Biochemist: An arginine on a beta strand, its side chain long and positively charged, stands out in this site on a MoaD/ThiS family protein from a Desulfurococcaceae archaeon.

The target sequence is MVRVIYAGALRELAGVAEDVLRLPGGEVGLGELLRRLVVLRPGLALAERVSPMIWVFVNGRQVLPTDSVRVRDGDTVLLMPPLYEGG

The starting nanobody, numbered sequentially along its chain, is QVQLQESGGGLVQAGGSLRLSCAASGRTYIVPSMGWYRQAPGKERELVATINSEGYTLYADSVRGRFTIARDNAKNTVYLQMNSLNPEDTAVYYCNALAEDKYTREITDYWGQGTQVTVSS

Modelled complex:
Amino acid sequence: MVRVIYAGALRELAGVAEDVLRLPGGEVGLGELLRRLVVLRPGLALAERVSPMIWVFVNGRQVLPTDSVRVRDGDTVLLMPPLYEGG
Amino acid sequence: QVQLQESGGGLVQAGGSLRLSCAASGRTYIVPSMGWYRQAPGKERELVATINSEGYTLYADSVRGRFTIARDNAKNTVYLQMNSLNPEDTAVYYCNALAEDKYTREITDYWGQGTQVTVSS
Repeated sequence: MVRVIYAGALRELAGVAEDVLRLPGGEVGLGELLRRLVVLRPGLALAERVSPMIWVFVNGRQVLPTDSVRVRDGDTVLLMPPLYEGG
Repeated sequence: QVQLQESGGGLVQAGGSLRLSCAASGRTYIVPSMGWYRQAPGKERELVATINSEGYTLYADSVRGRFTIARDNAKNTVYLQMNSLNPEDTAVYYCNALAEDKYTREITDYWGQGTQVTVSS
């Protein structure tokens, strides 16, 4: 199963703190996963209005939100707006 | 377990219309999302349209304006009205549902067996 955690304002946009998804094929592309999450939690479609970018982490490692990134059973995906820009 | 039963596929001439339907049945669940994907030979499966239980819709750019997705929440049934069909729409169309178990709250991704849509020129 894949655990998706919504942080900061994304938690309020999603309406839940997390989702747990079963992957019948055992894996999915990160881009496809994110697309499905927007349909599942329509408030996430407003994420671009609260932040120009959303950070995505898979098992604690920041990744680009593309289908070349594979998400598998046992993975945790964290979605969050940037907390602070040091630059 | 959730079962998806598709219907409405077939052969149609370019410019014609088809209406697909897909009914979800099964044990205790909530179905927050239903939709249609398609796969042409040699290509990746792609989104066509999805709709959630509140009526929010998402369409692929290639079908916007020609296809309309609708949902009957009481029957857990999704429909795809496909108008102005062209040969590029030829594909196997798969029903998809995201189902939430009321007790565990886990979301499971279910797929139908697919229905062939063939658009002749």

Structural biologist: All the structures and effects here come from computation, not experiment. The starting design has no reliably predicted binding pose.

Biochemist: What does L98V do, in the binder's CDR3 loop?

Structural biologist: Without a pose, Leu98 has no contacts to assign. The mutation is predicted to weaken binding. The complex remains undefined, so no contact explains the loss.

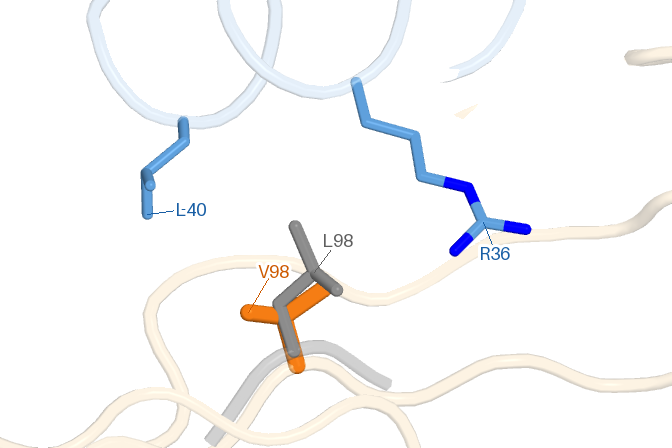
L98V with target Arg36 and Leu40; in all close-ups the old side chain is gray, the new one orange and target residues blue. These views use one predicted model apiece and draw its polar contacts as dashes; the text goes by what most predictions agree on, which may be fewer bonds.

Biochemist: And E106I, also in CDR3?

Structural biologist: Glu106 likewise has no assignable partners. Predicted affinity increases greatly, and this mutant becomes the running best. A pose emerges, with Ile106 against target Met1 and Arg22. Methionine and the hydrocarbon stem of arginine probably suit a nonpolar neighbor better than a carboxylate.

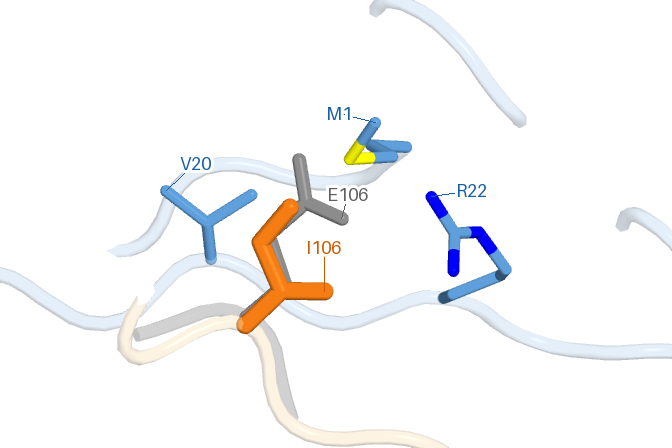
E106I with target Met1, Val20 and Arg22.

Biochemist: With Ile106 in place, what about Y56G in CDR2?

Structural biologist: Tyr56 lies against Val38 and Val39 on the target's helix. The mutant scores far below the running best. Gly56 makes no lasting contact, binder Asn52 loses its hold on Val39, and binder Leu58 leaves target Arg35. The ring seems to steady the whole loop.

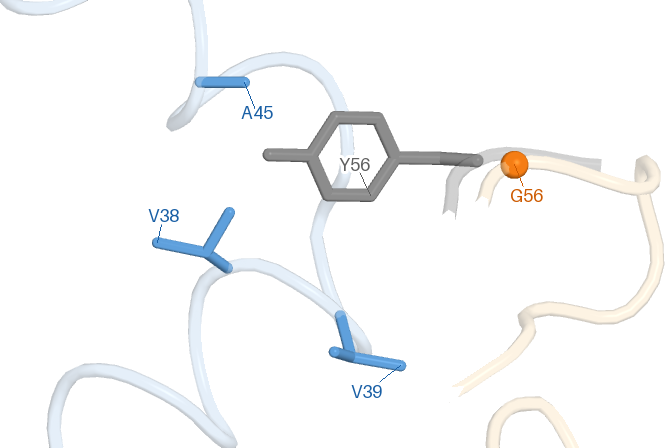
Y56G with target Val38, Val39 and Ala45.

Biochemist: How does L98T fare?

Structural biologist: Leu98 now just grazes target Arg36. The result is a large predicted loss. Thr98 brushes target Leu40, while binder Tyr37 and Tyr56 lose target Glu32 and Val39, respectively. Since valine also falls short, leucine may support the binding surface better than shorter, beta-branched residues.

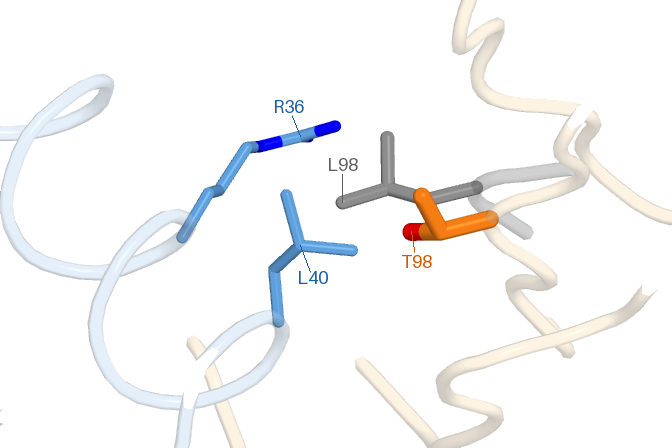
L98T with target Arg36 and Leu40.

Biochemist: What happens with I107W in CDR3?

Structural biologist: Ile107 touches target Leu40 and forms backbone hydrogen bonds with the strand at Val20 and Arg22. Predicted affinity decreases. Trp107 keeps those contacts and adds target Leu21 and Asp19, including a hydrogen bond to the latter. However, binder Pro32 leaves Leu40, and binder Asp109 loses its backbone bond to Arg22. The bulky ring probably gains contacts by displacing others.

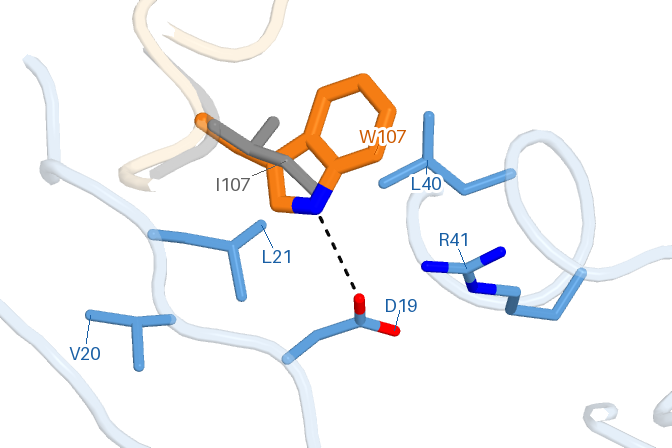
I107W with target Asp19, Val20, Leu21, Leu40 and Arg41.

Biochemist: And Y56W, swapping one aromatic for another?

Structural biologist: Tyr56 covers target Val38 and Val39, and replacing it is predicted to weaken binding. Trp56 rests on target Pro42 instead, and binder Leu58 again loses Arg35. The larger ring apparently fits the valines less well.

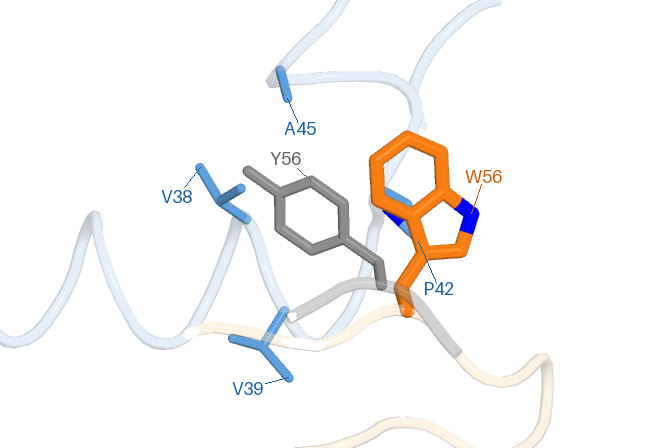
Y56W with target Val38, Val39, Pro42 and Ala45.

Biochemist: What about T50V in CDR2?

Structural biologist: Thr50 sits against target Val39. The mutant scores level with the running best and is not kept. Valine has a similar shape and makes the same contact, suggesting the hydroxyl matters little.

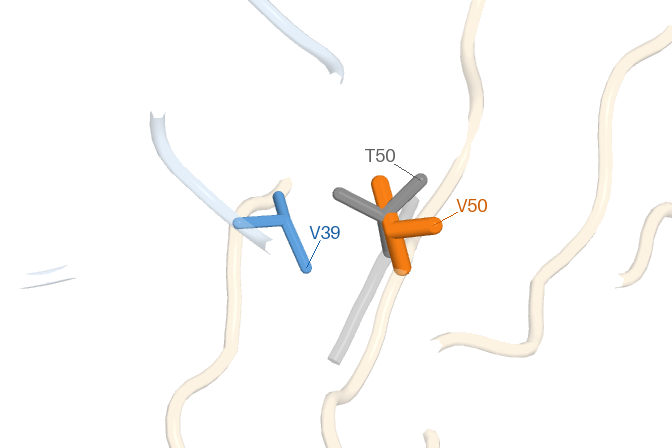
T50V with target Val39.

Biochemist: And E54D, in the same loop?

Structural biologist: Glu54 has no consistent partner on the target. Predicted affinity is essentially unchanged, so glutamate stays. Asp54 finds no partner either, which probably makes the shortening harmless.

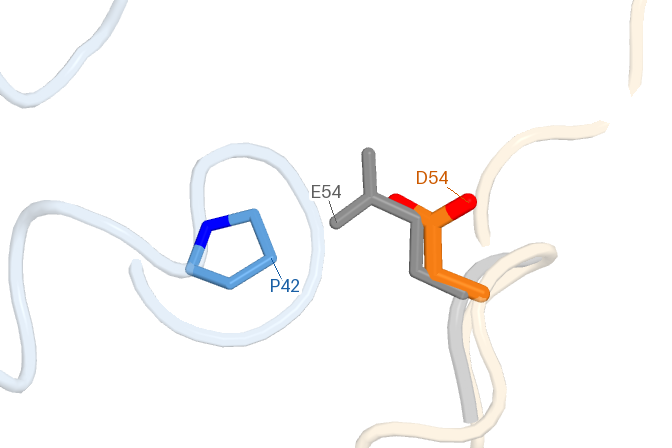
E54D with target Pro42.

Biochemist: What does I106T do?

Structural biologist: Ile106 contacts target Met1 and Arg22. Threonine scores below it, despite retaining both and adding target Val20. With glutamate also poorer here, the patch seems to prefer a fully nonpolar side chain.

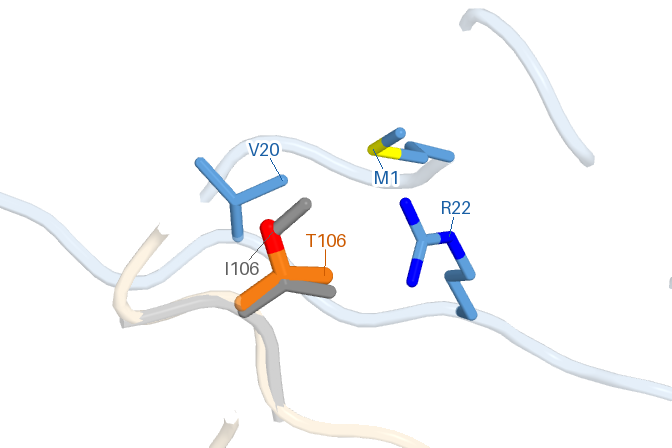
I106T with target Met1, Val20 and Arg22.

Biochemist: How about E54I?

Structural biologist: Glu54 is still clear of the target. This is a predicted loss. Ile54 only skims target Pro42, while binder Tyr56 and Leu58 lose their contacts with Val39 and Arg35. As aspartate is tolerated, this position may need a polar residue to keep the loop seated.

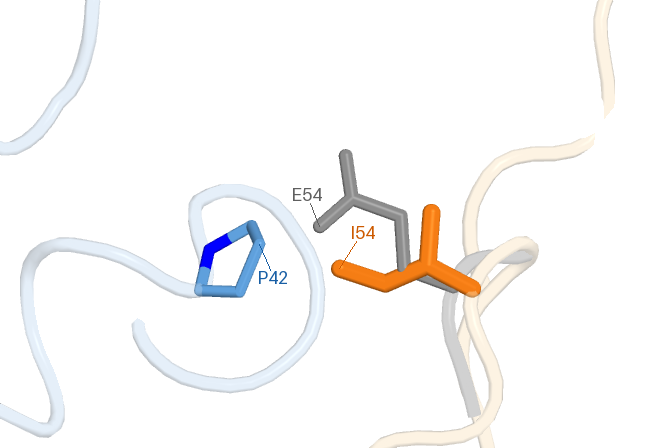
E54I with target Pro42.

Biochemist: Back in CDR3, what does D109E change?

Structural biologist: Asp109 forms a salt bridge with target Arg36, touches Pro24 and pairs its backbone with Arg22. The mutation is predicted to strengthen binding and joins E106I in the running best. Glu109 preserves all three interactions and adds target Leu23, while binder Ile106 picks up Val20. The extra methylene likely improves packing without sacrificing the charge pair.

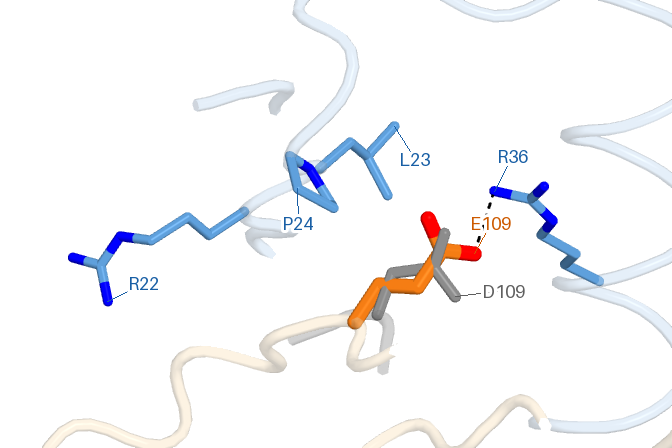
D109E with target Arg22, Leu23, Pro24 and Arg36.

Biochemist: And next door, T108P?

Structural biologist: Thr108 lies along target Arg22 and hydrogen-bonds to it. Predicted affinity decreases sharply. Pro108 keeps the packing but loses the bond. Proline has no hydroxyl and restricts the backbone, probably a poor match for a segment paired with a strand.

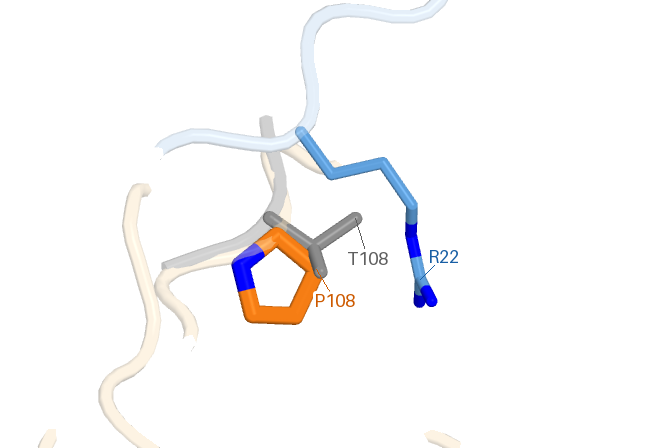
T108P with target Arg22.

Biochemist: What about S33Q in CDR1?

Structural biologist: Ser33 scarcely reaches target Val39. There is a predicted gain, and the mutation is carried into the running best. Gln33 packs against Val39 and hydrogen-bonds to the backbone of target Arg36. Its length seems to bring a polar group within reach of the helix.

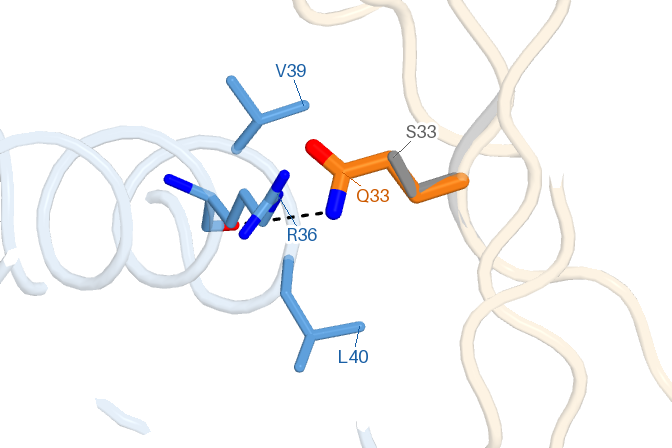
S33Q with target Arg36, Val39 and Leu40.

Biochemist: And glutamine in CDR2, with Y56Q?

Structural biologist: Tyr56 now spans target Val39 and Pro42. The mutation is predicted to weaken binding greatly, and Gln56 retains only Pro42. Glycine, tryptophan and glutamine all give up Val39, suggesting that tyrosine's fit against it is what counts.

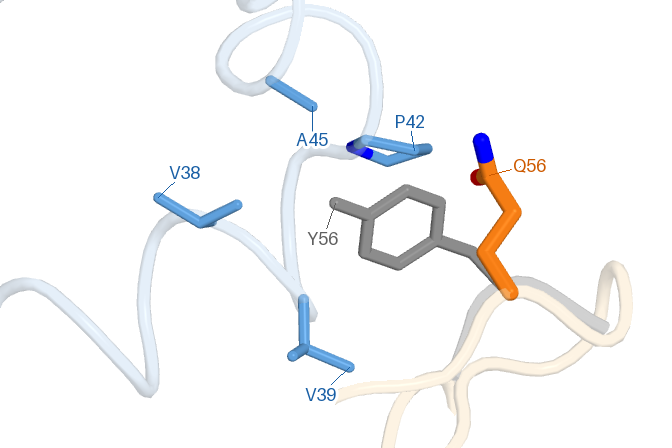
Y56Q with target Val38, Val39, Pro42 and Ala45.

Biochemist: How does P32V in CDR1 do?

Structural biologist: Pro32 rests on target Leu40. The mutant scores below the running best. Val32 still touches Leu40, but binder Gln33 shifts its hydrogen bond from the backbone of Arg36 to that of Leu40, and binder Thr108 loses its bond to Arg22. Proline's rigidity may help aim Gln33.

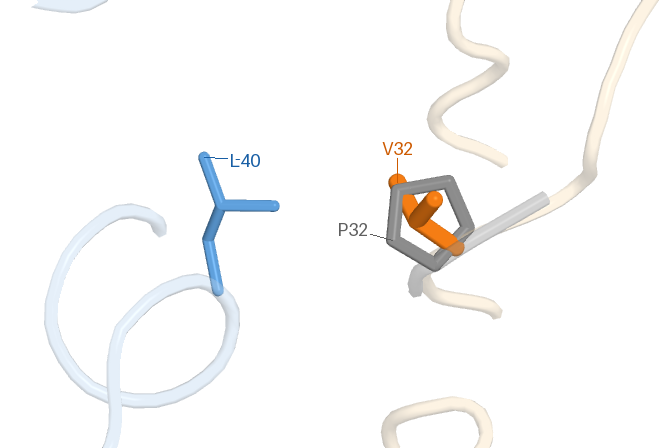
P32V with target Leu40.

Biochemist: What happens with N52K in CDR2?

Structural biologist: Asn52 touches target Val39 and hydrogen-bonds to its backbone. Predicted affinity decreases. Lys52 reaches instead to target Pro42 and the backbone of Leu40, while binder Pro32 and Gln33 lose their contacts. Lysine is probably too long to keep both loops in place.

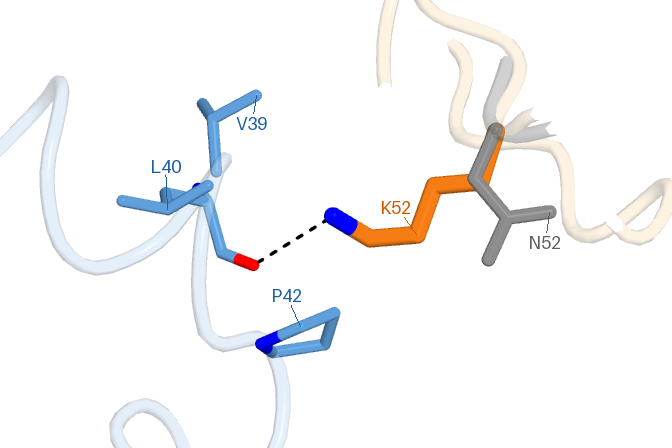
N52K, with the old binder laid onto the new pose, beside target Val39, Leu40 and Pro42.

Biochemist: And I107W, now that Gln33 and Glu109 are present?

Structural biologist: Ile107 packs against target Leu21 and Leu40, its backbone paired with Val20 and Arg22. This time the predicted loss is large, and no reliable pose remains. There are no contacts to inspect, but the result is consistent with tryptophan being too bulky here.

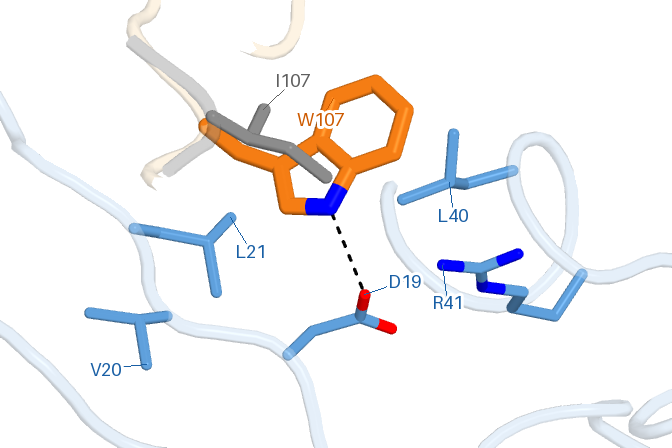
I107W in the later background, with target Asp19, Val20, Leu21, Leu40 and Arg41.

Biochemist: Which design is best overall?

Structural biologist: S33Q+E106I+D109E, which has a confidently modelled interface and predicted affinity far above the start.

Its sequence is QVQLQESGGGLVQAGGSLRLSCAASGRTYIVPQMGWYRQAPGKERELVATINSEGYTLYADSVRGRFTIARDNAKNTVYLQMNSLNPEDTAVYYCNALAEDKYTRIITEYWGQGTQVTVSS

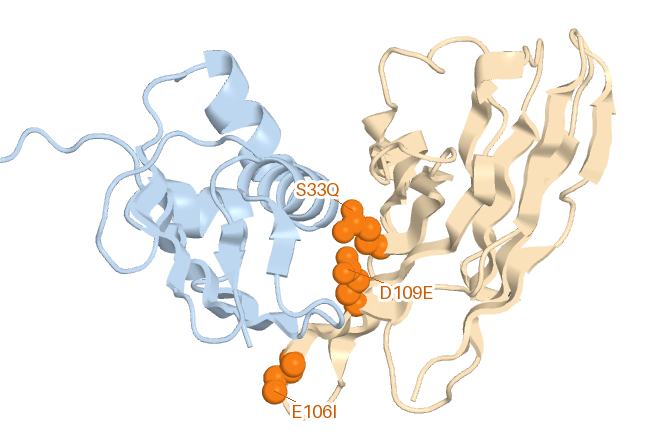
The final complex, with the target pale blue, the binder pale orange and side chains that differ from the start as orange spheres.

Biochemist: So what does this target want from a binder?

Structural biologist: The predictions favor a CDR3 that pairs its backbone with the target strand at Val20 and Arg22. That segment does best with nonpolar Ile106 by Met1, moderately sized Ile107 against Leu21 and Leu40, Thr108 hydrogen-bonding to Arg22, and Glu109 forming a salt bridge with Arg36.

On the target helix, they favor surrounding Val39 with binder Tyr56, Leu58, a short amide at 52 and threonine or valine at 50. Binder Gln33 reaches the backbone of Arg36, Pro32 covers Leu40, and framework Tyr37 hydrogen-bonds to Glu32 and Arg36.

They disfavor glutamate or threonine at binder position 106, tryptophan at 107, proline at 108, lysine at 52 and the tested replacements for Pro32 and Tyr56. Even positions with little direct contact matter, so Leu98 and an acidic residue at 54 are best retained.